A phenylalanine on a loop of the target, a GNAT family N-acetyltransferase, was the landmark of this site, with side chains from neighboring helices of an 81-residue minibinder gathered around its ring. Every structure and every change in binding that I will describe came from computer prediction, and none was measured.

The target had this sequence: MAAFPEERFPSAGRRADQAFFADRADRPLTLRGVTVADLPELLRVDREAFPEEPYPLVVLRQLVDIHGDRILVLDDGEGLLGYVVFVNTSDGYVSWIMSLAVTPHLQGRGLGRRLMAEALRRLRTDHVHQVRLTVEPTNAAAIMLYRSLGFSSEEGVEKDYFGPGEDRLIMTLGM

The binder started out as follows: MSSSSRSSSSSNRTFRAMLRQLFRMFPPLLDERRRNGLSAEDALARFRSEFGPYASGSEEDRRFFRRLLRIFLMLLFIYFS

The predicted pose of the binder on its target:
């Protein structure tokens, strides 16, 4: 499952969210590789982006320890705003986007696009030929983002891809 | 402890039991991968066999299934790649 935190504003508390966004919107942003020191913030961003489906700390720890070079984070100098996880197949020509998370407090500012664009730029430099992801067919915001980045869905919806009722749209970008 | 202000504690026990079951099943799958080349697809089939009934259950069961699935897929990425 490629879980995607959408570029959206939470509908509840929108005015308070605008004040929060103004306070942090002017801060310079860094796109960089993850470090083990980022684990507390990585956990926080994951819980915020996926409150019904958070990763346990031990899983995030193992991900960083074993595949830290496959994780980019978005850092505003005070904390992380998002992360993306990508993995190459063994032949090096195909890469999968495994997870994309963005703090919901700053949705609508293109943070998911920034993370994806940098991941794609690095994959092009590494001579990856194709990038793939799965997305829930009902996640219109994620699908719109991926299409704006050049992904397409030529095969349509794959029924029961991860189990009964777990349909997925497979999207592909040629490089 | 904030559990006294939360909803059903039996739901929390059910998910914790399912999560423990997931963590118990994974090391044997990894052993089978290392010894016999078990594919990620076959490992996922084992996950679907074990937890699939919850995907067709109540709304709460489906939430639990999706959370376990997200965790399982990340474990596959971490250890099967």
């Amino acid at each position: 499952m490629a879980a995607f935190p959408e570029e959206r504003f939470p509908s509840a508390g929108r005015r308070a969210d605008q004040a929060f966004f103004a306070d942090r919107a002017d801060r310079p942003l860094t796109l960089r590789g993850v470090t083990v020191a980022d684990l507390p913030e990585l956990l926080r961003v994951d819980r915020e982006a996926f409150p019904e489906e958070p990763y346990p700390l031990v899983v995030l720890r193992q991900l960083v320890d074993i595949h830290g070079d496959r994780i980019l984070v978005l850092d505003d100098g005070e904390g992380l705003l998002g992360y993306v996880v990508f993995v190459n197949t063994s032949d090096g020509y195909v890469s999968w986007i495994m997870s994309l998370a963005v703090t919901p407090h700053l949705q609508g500012r293109g943070l998911g696009r920034r993370l994806m664009a940098e991941a794609l730029r690095r994959l092009r430099t590494d001579h990856v030929h194709q990038v793939r992801l799965t997305v829930e067919p009902t996640n219109a915001a994620a699908i719109m983002l991926y299409r704006s980045l050049g992904f397409s869905s030529e095969e349509g919806v794959e029924k029961d891809y991860f189990g009964p009722g777990e349909d997925r749209l497979i999207m592909t970008l040629g490089m | 402890m904030s559990s006294s202000s939360r909803s059903s504690s039996s739901s929390n026990r059910t998910f914790r039991a399912m999560l423990r079951q997931l963590f118990r099943m994974f090391p044997p799958l990894l052993d089978e991968r290392r010894r016999n080349g078990l594919s990620a697809e076959d490992a996922l089939a084992r996950f679907r066999s074990e937890f699939g009934p919850y995907a067709s259950g109540s709304e709460e069961d489906r939430r639990f299934f999706r959370r376990l699935l997200r965790i399982f897929l990340m474990l596959l990425f971490i250890y099967f790649s």

That phenylalanine was the target's F162. The binder's third helix ran from there past a polar patch around the target's D46, and on to a largely hydrophobic surface formed by its V59, L63 and V87. Each design was built on the current lead and compared with it, beginning with the starting binder.

The first design was F23V+R48E. In the binder's first helix, F23 rested on the target's V59, and in the second, R48 lay against the target's F162. Looking at this pair, the predicted binding verdict was strongly unfavorable. V23 found no lasting contact, and E48 only grazed the target's Y161, F162 and G163. Both side chains had become shorter, so lost packing was a plausible cause, although the charge reversal may also have mattered.

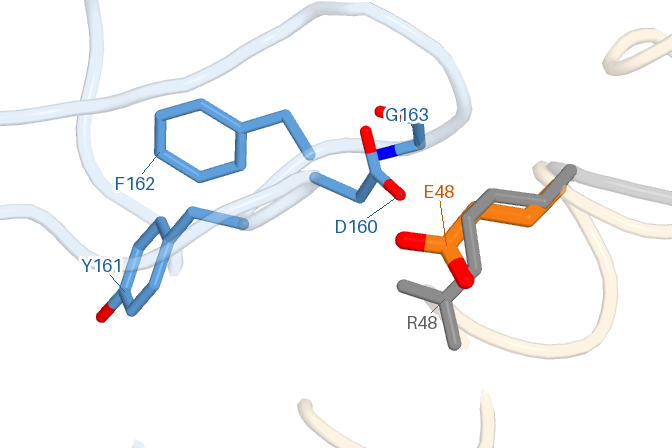
R48E beside the target's Y161, F162 and G163, with the old side chain in gray, the new one in orange and target residues in blue. In every panel, a dashed line is a polar contact in that particular model; a bond that most other predictions lack is treated as absent in the text.

Next came M74F+F77Q, both in the third helix. M74 touched the target's Y55, V59 and L63, while F77 touched its L63, H67, R70, V85 and V87. With these replacements introduced, the forecast for binding was severe impairment. The model could no longer place the binder with confidence, leaving no new contacts to read. A rigid ring may have fitted poorly where methionine could bend, or a polar amide may have been unwelcome among the valines.

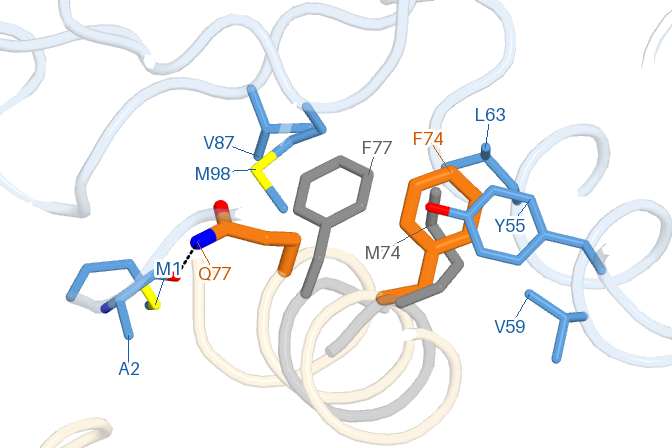
F77Q and M74F, with the target's Y55, V59, L63, V87 and M98.

In L69Y+F77Y, the binder's L69 had been leaning on the target's F162, and F77 again occupied the surface around its L63 and V87. On a quick pass through the prediction, the pair seemed to hurt binding badly. No reliable pose emerged. Each tyrosine added bulk and a hydroxyl to a mostly nonpolar contact, and either could have been the trouble.

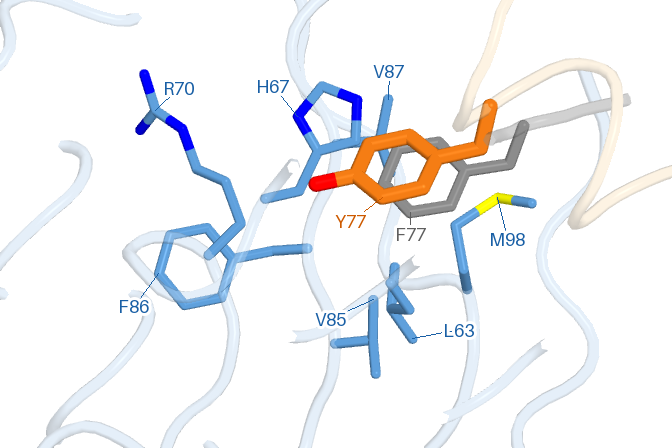
F77Y among the target's L63, H67, V85 and V87.

Then came I71A+F77A. The binder's I71 sat on the target's P56, and F77 spanned its L63, H67, R70, V85 and V87. Here the computed verdict was favorable, and this design became the current lead. A71 still touched P56, while A77 met the target's V87 and M98. Elsewhere, the binder's L19 gained contact with the target's P56, F23 with V58, and R66 with E53. My inference was that smaller side chains let the helices settle more closely, though neither alanine could be credited alone.

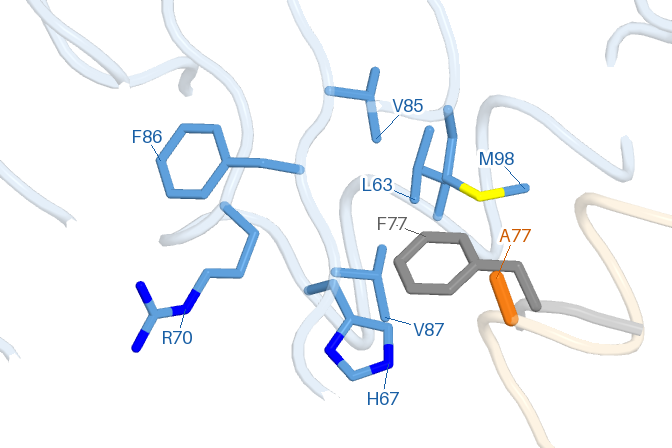
F77A, with the target's L63, H67, V85, V87 and M98.

On that background came R67A+M74F. The binder's R67 lay along the target's E53 and P54, and M74 now reached its V85 as well as Y55, V59 and L63. With this pair in place, the expected result was a large impairment, and the binder's placement became uncertain. Phenylalanine at 74 had now appeared with different partners and fared poorly both times, which suggested a cramped pocket. Still, removing an arginine next to an acidic loop could have been costly too.

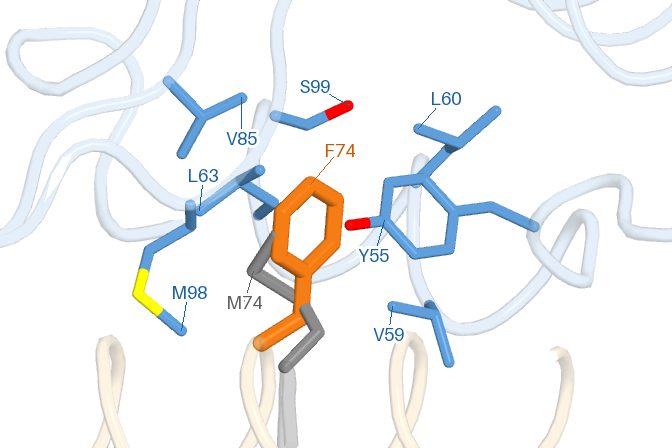
M74F, with the target's Y55, V59, L63 and V85.

The next design was R70M+I78A+Y79F. The binder's R70 formed a salt bridge with the target's D46, packed against its F50 and Y55, and hydrogen-bonded to its Y83, S99 and the backbone of E53. I78 touched the target's Q62, L63, I66 and H67, with a backbone hydrogen bond to H67. Y79 lay against Q62 and I66 and hydrogen-bonded to Q62. At a glance, the modelled binding suffered greatly. There was no trustworthy pose to inspect, but methionine could not supply arginine's charge or hydrogen bond donors, alanine offered less packing, and phenylalanine lacked the tyrosine hydroxyl.

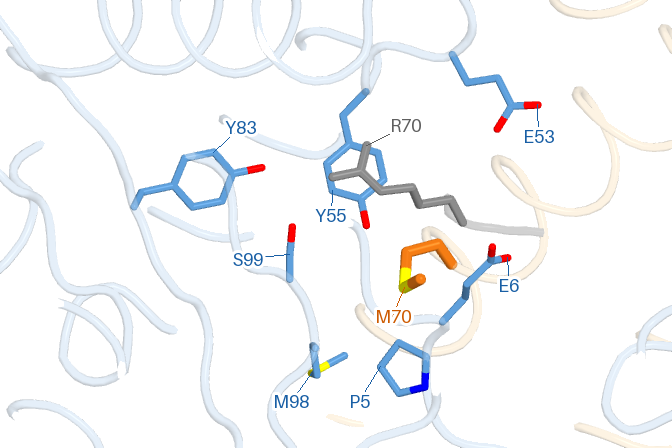
R70M, with the target's E53, Y55, Y83 and S99.

With F65W+R70Y+A71H, the residues replaced were the binder's F65, which touched the target's E166, R70, with its network around the target's D46, and A71, against the target's P56. For this trio, the predicted verdict was strongly unfavorable. Again the model settled on no dependable arrangement. Tyrosine could not form the salt bridge, and the larger side chains at 65 and 71 may have added crowding.

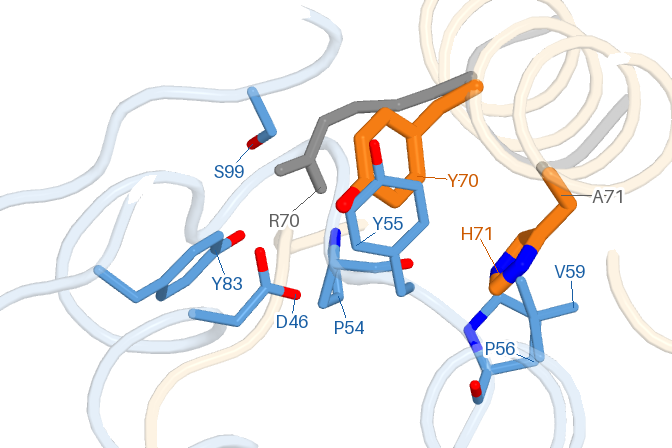
R70Y and A71H, with the variant laid onto the earlier design's pose near the target's D46, Y55, P56 and Y83.

We move on to R63I+A71Y+I78F. In the current lead, the binder's R63 made a salt bridge with the target's E52, A71 met its P56, and I78 nestled among its Q62, L63, I66 and H67. Once these were introduced, the computed outcome was a steep loss of binding, with no credible pose. A charge pair had been removed and rings put where smaller side chains had fitted, so electrostatics and crowding were both possible explanations.

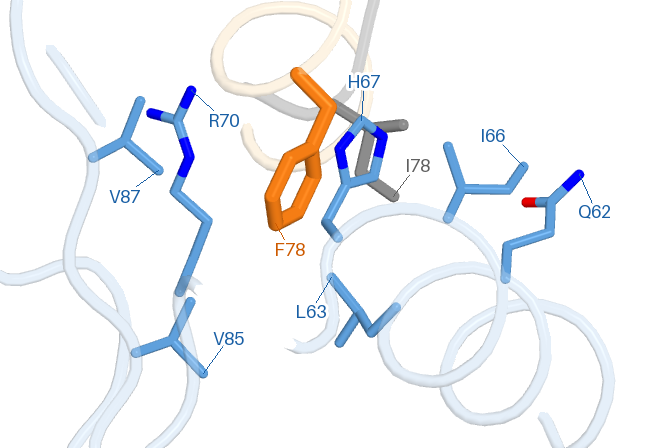
I78F, with the target's Q62, L63, I66 and H67.

M1S+R6E changed the binder's amino-terminal end, where neither M1 nor R6 had any persistent contact with the target. On a quick reading of the prediction, the pair seemed to help binding, and it was carried forward in the current lead. S1 and E6 made no steady contact either, so the contacts did not explain the gain.

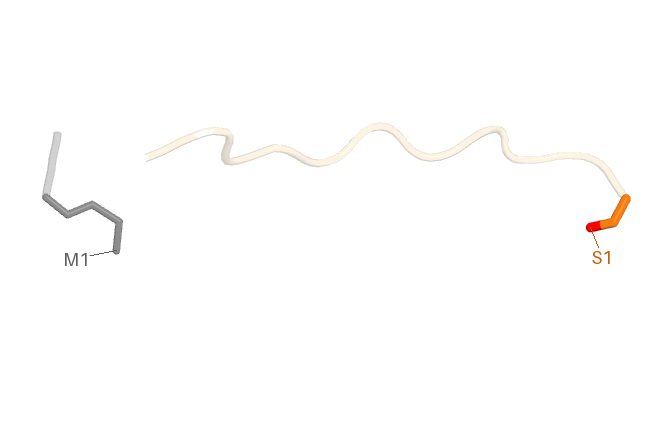
M1S, with the old binder laid onto the new pose and no target residue close enough to draw.

Then there was L69M+A71I+Y79T. The binder's L69 touched the target's F162, A71 its P56, and Y79 its Q62 and I66. Looking at these together, the expected verdict was sharply unfavorable. M69 and I71 kept the same partners, but T79 lost its hold on the target. The binder's R67 gained a hydrogen bond to the backbone of the target's P54 and lost contact with E52, while the binder's L19 and F23 came away from P56 and V59. Threonine was probably too short to stand in for tyrosine, and the restored isoleucine may have nudged the first helix away.

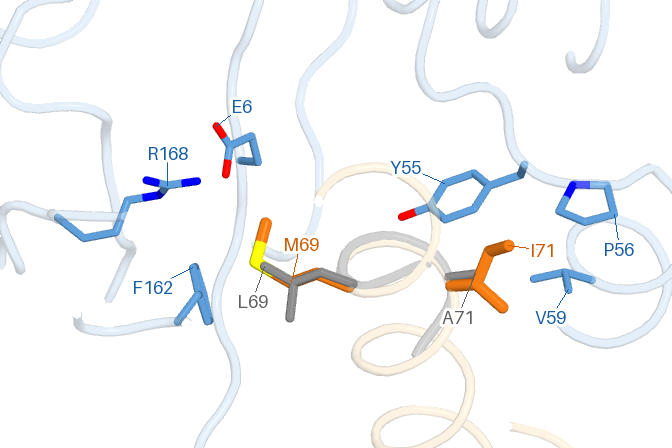
A71I and L69M, with the target's Y55, P56, V59 and F162.

In S3M+F15Y+F65Y, the binder's S3 and F15 had no regular partners on the target, while F65 lay against its E166. With the three introduced, the forecast was improvement, and this became the current lead. M3 remained free, and Y15 just brushed the target's P56. Y65 kept the contact with E166 and added a hydrogen bond to the backbone of the target's F162. That bond was the most appealing explanation, since a hydroxyl could add it while the ring stayed in place, but the replacement was never tested alone.

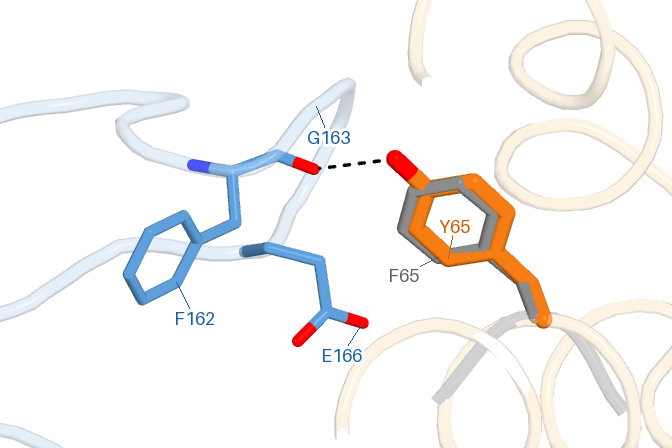
F65Y beside the target's F162, G163 and E166.

A55Y+R70L came next. The binder's A55, in the second helix, touched the target's P164, and R70 still held the target's D46, Y83 and S99. In brief, the pair seemed to hurt predicted binding severely, and the pose became unreliable. Leucine, like methionine and tyrosine before it, could not replace arginine's polar network. The large ring at the binder's position 55 may have contributed as well.

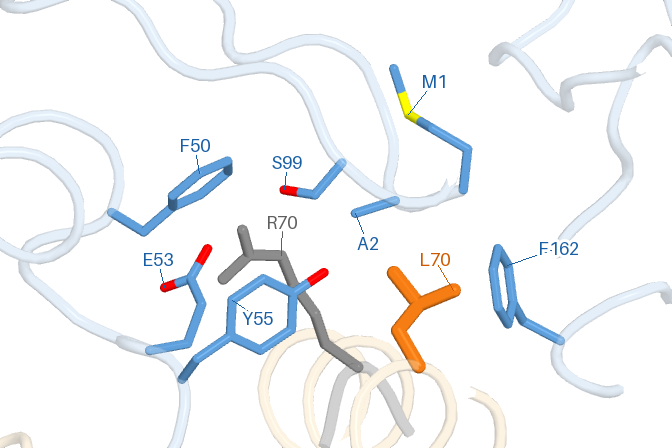
R70L, with the target's F50, E53, Y55 and S99.

For S8A+S56R, the binder's S8 had no stable target contact, and S56 only skimmed the target's P164. The modelled verdict on this pair was neutral, and the current lead was kept. A8 stayed clear of the target, while R56 packed against P164. Apparently, extra contact at this edge added little.

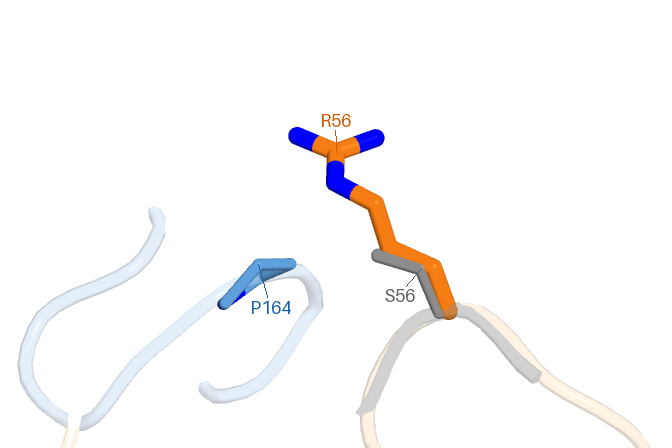
S56R beside the target's P164.

S9E+E59P replaced residues in the binder's first and third helices, neither of which touched the target consistently. With both introduced, the prediction was essentially no change, so neither was retained. The new residues also lacked steady contacts, although the binder's R66 came near the like charge of the target's R8. Proline often disrupts a helix, but it was probably tolerated here because it fell near the helix's beginning.

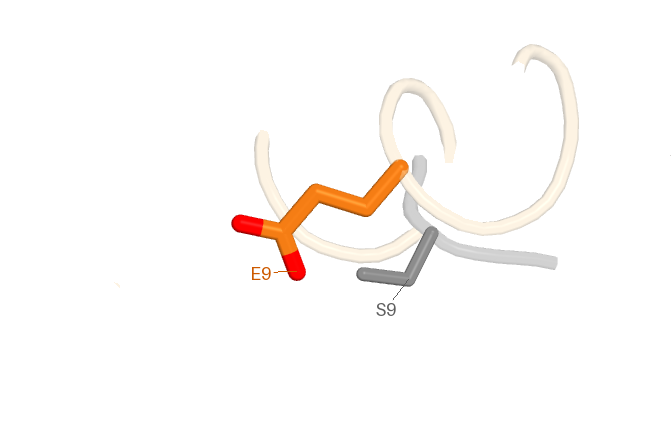
S9E, with no target residue close enough to draw.

In G52A+R66Y, the binder's G52 had no lasting target contact, whereas R66 touched the target's E53 and formed a salt bridge with its E166. On a quick pass, computed binding seemed to suffer heavily. A52 made no steady contact, and Y66 only packed against E166. The binder's L44, A55 and Y65 also lost their packing on the target's F162, P164 and E166, respectively. Losing the salt bridge may have loosened this whole loop contact, or replacing glycine may have shifted the second helix.

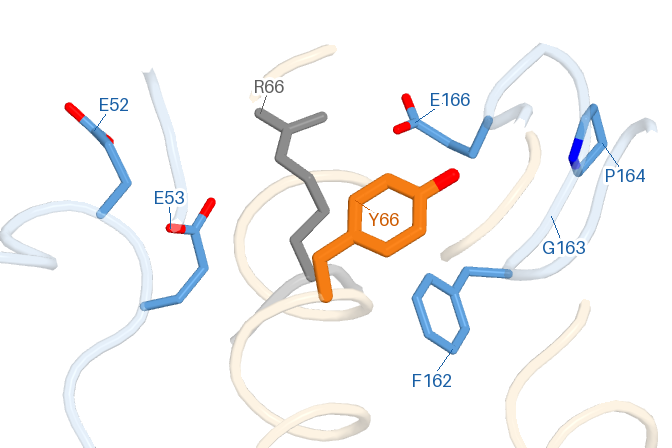
R66Y, with the target's E52, E53, F162, P164 and E166.

The best design overall was therefore the starting binder with M1S+S3M+R6E+F15Y+F65Y+I71A+F77A. Its predicted binding was far better than at the start, and its interface was modelled with confidence.

Here is its sequence: SSMSSESSSSSNRTYRAMLRQLFRMFPPLLDERRRNGLSAEDALARFRSEFGPYASGSEEDRRFYRRLLRAFLMLLAIYFS

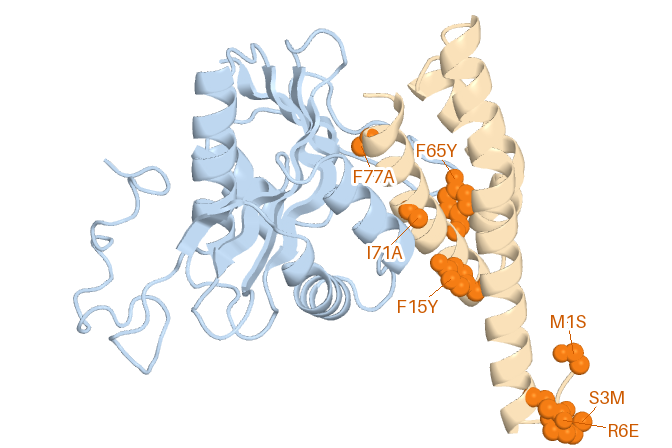
The whole final complex, with the target in pale blue, the binder in pale orange and the side chains that differ from the start as orange spheres.

So what did this target want? Because replacements always came in groups, the lessons for single positions remained inferences. The predictions favored a binder with arginine at 70, pairing with the target's D46 and hydrogen-bonding to its neighbors, and arginines at 63, 66 and 67 along the acidic loops. Around the target's F162, they favored packing from the binder's L44, R48, L69 and L73, with tyrosine at 65 reaching the backbone.

On the hydrophobic surface, they favored the binder's flexible M74, small alanines at 71 and 77, I78 and Y79 against the target's Q62 and I66, and L19 and F23 over its P56 and V59. The things to avoid, by these predictions, were uncharged replacements for the binder's R66 or R70, rings at 71, 74 or 78, larger polar side chains at 77, and shortening the residues at 23, 48 or 79.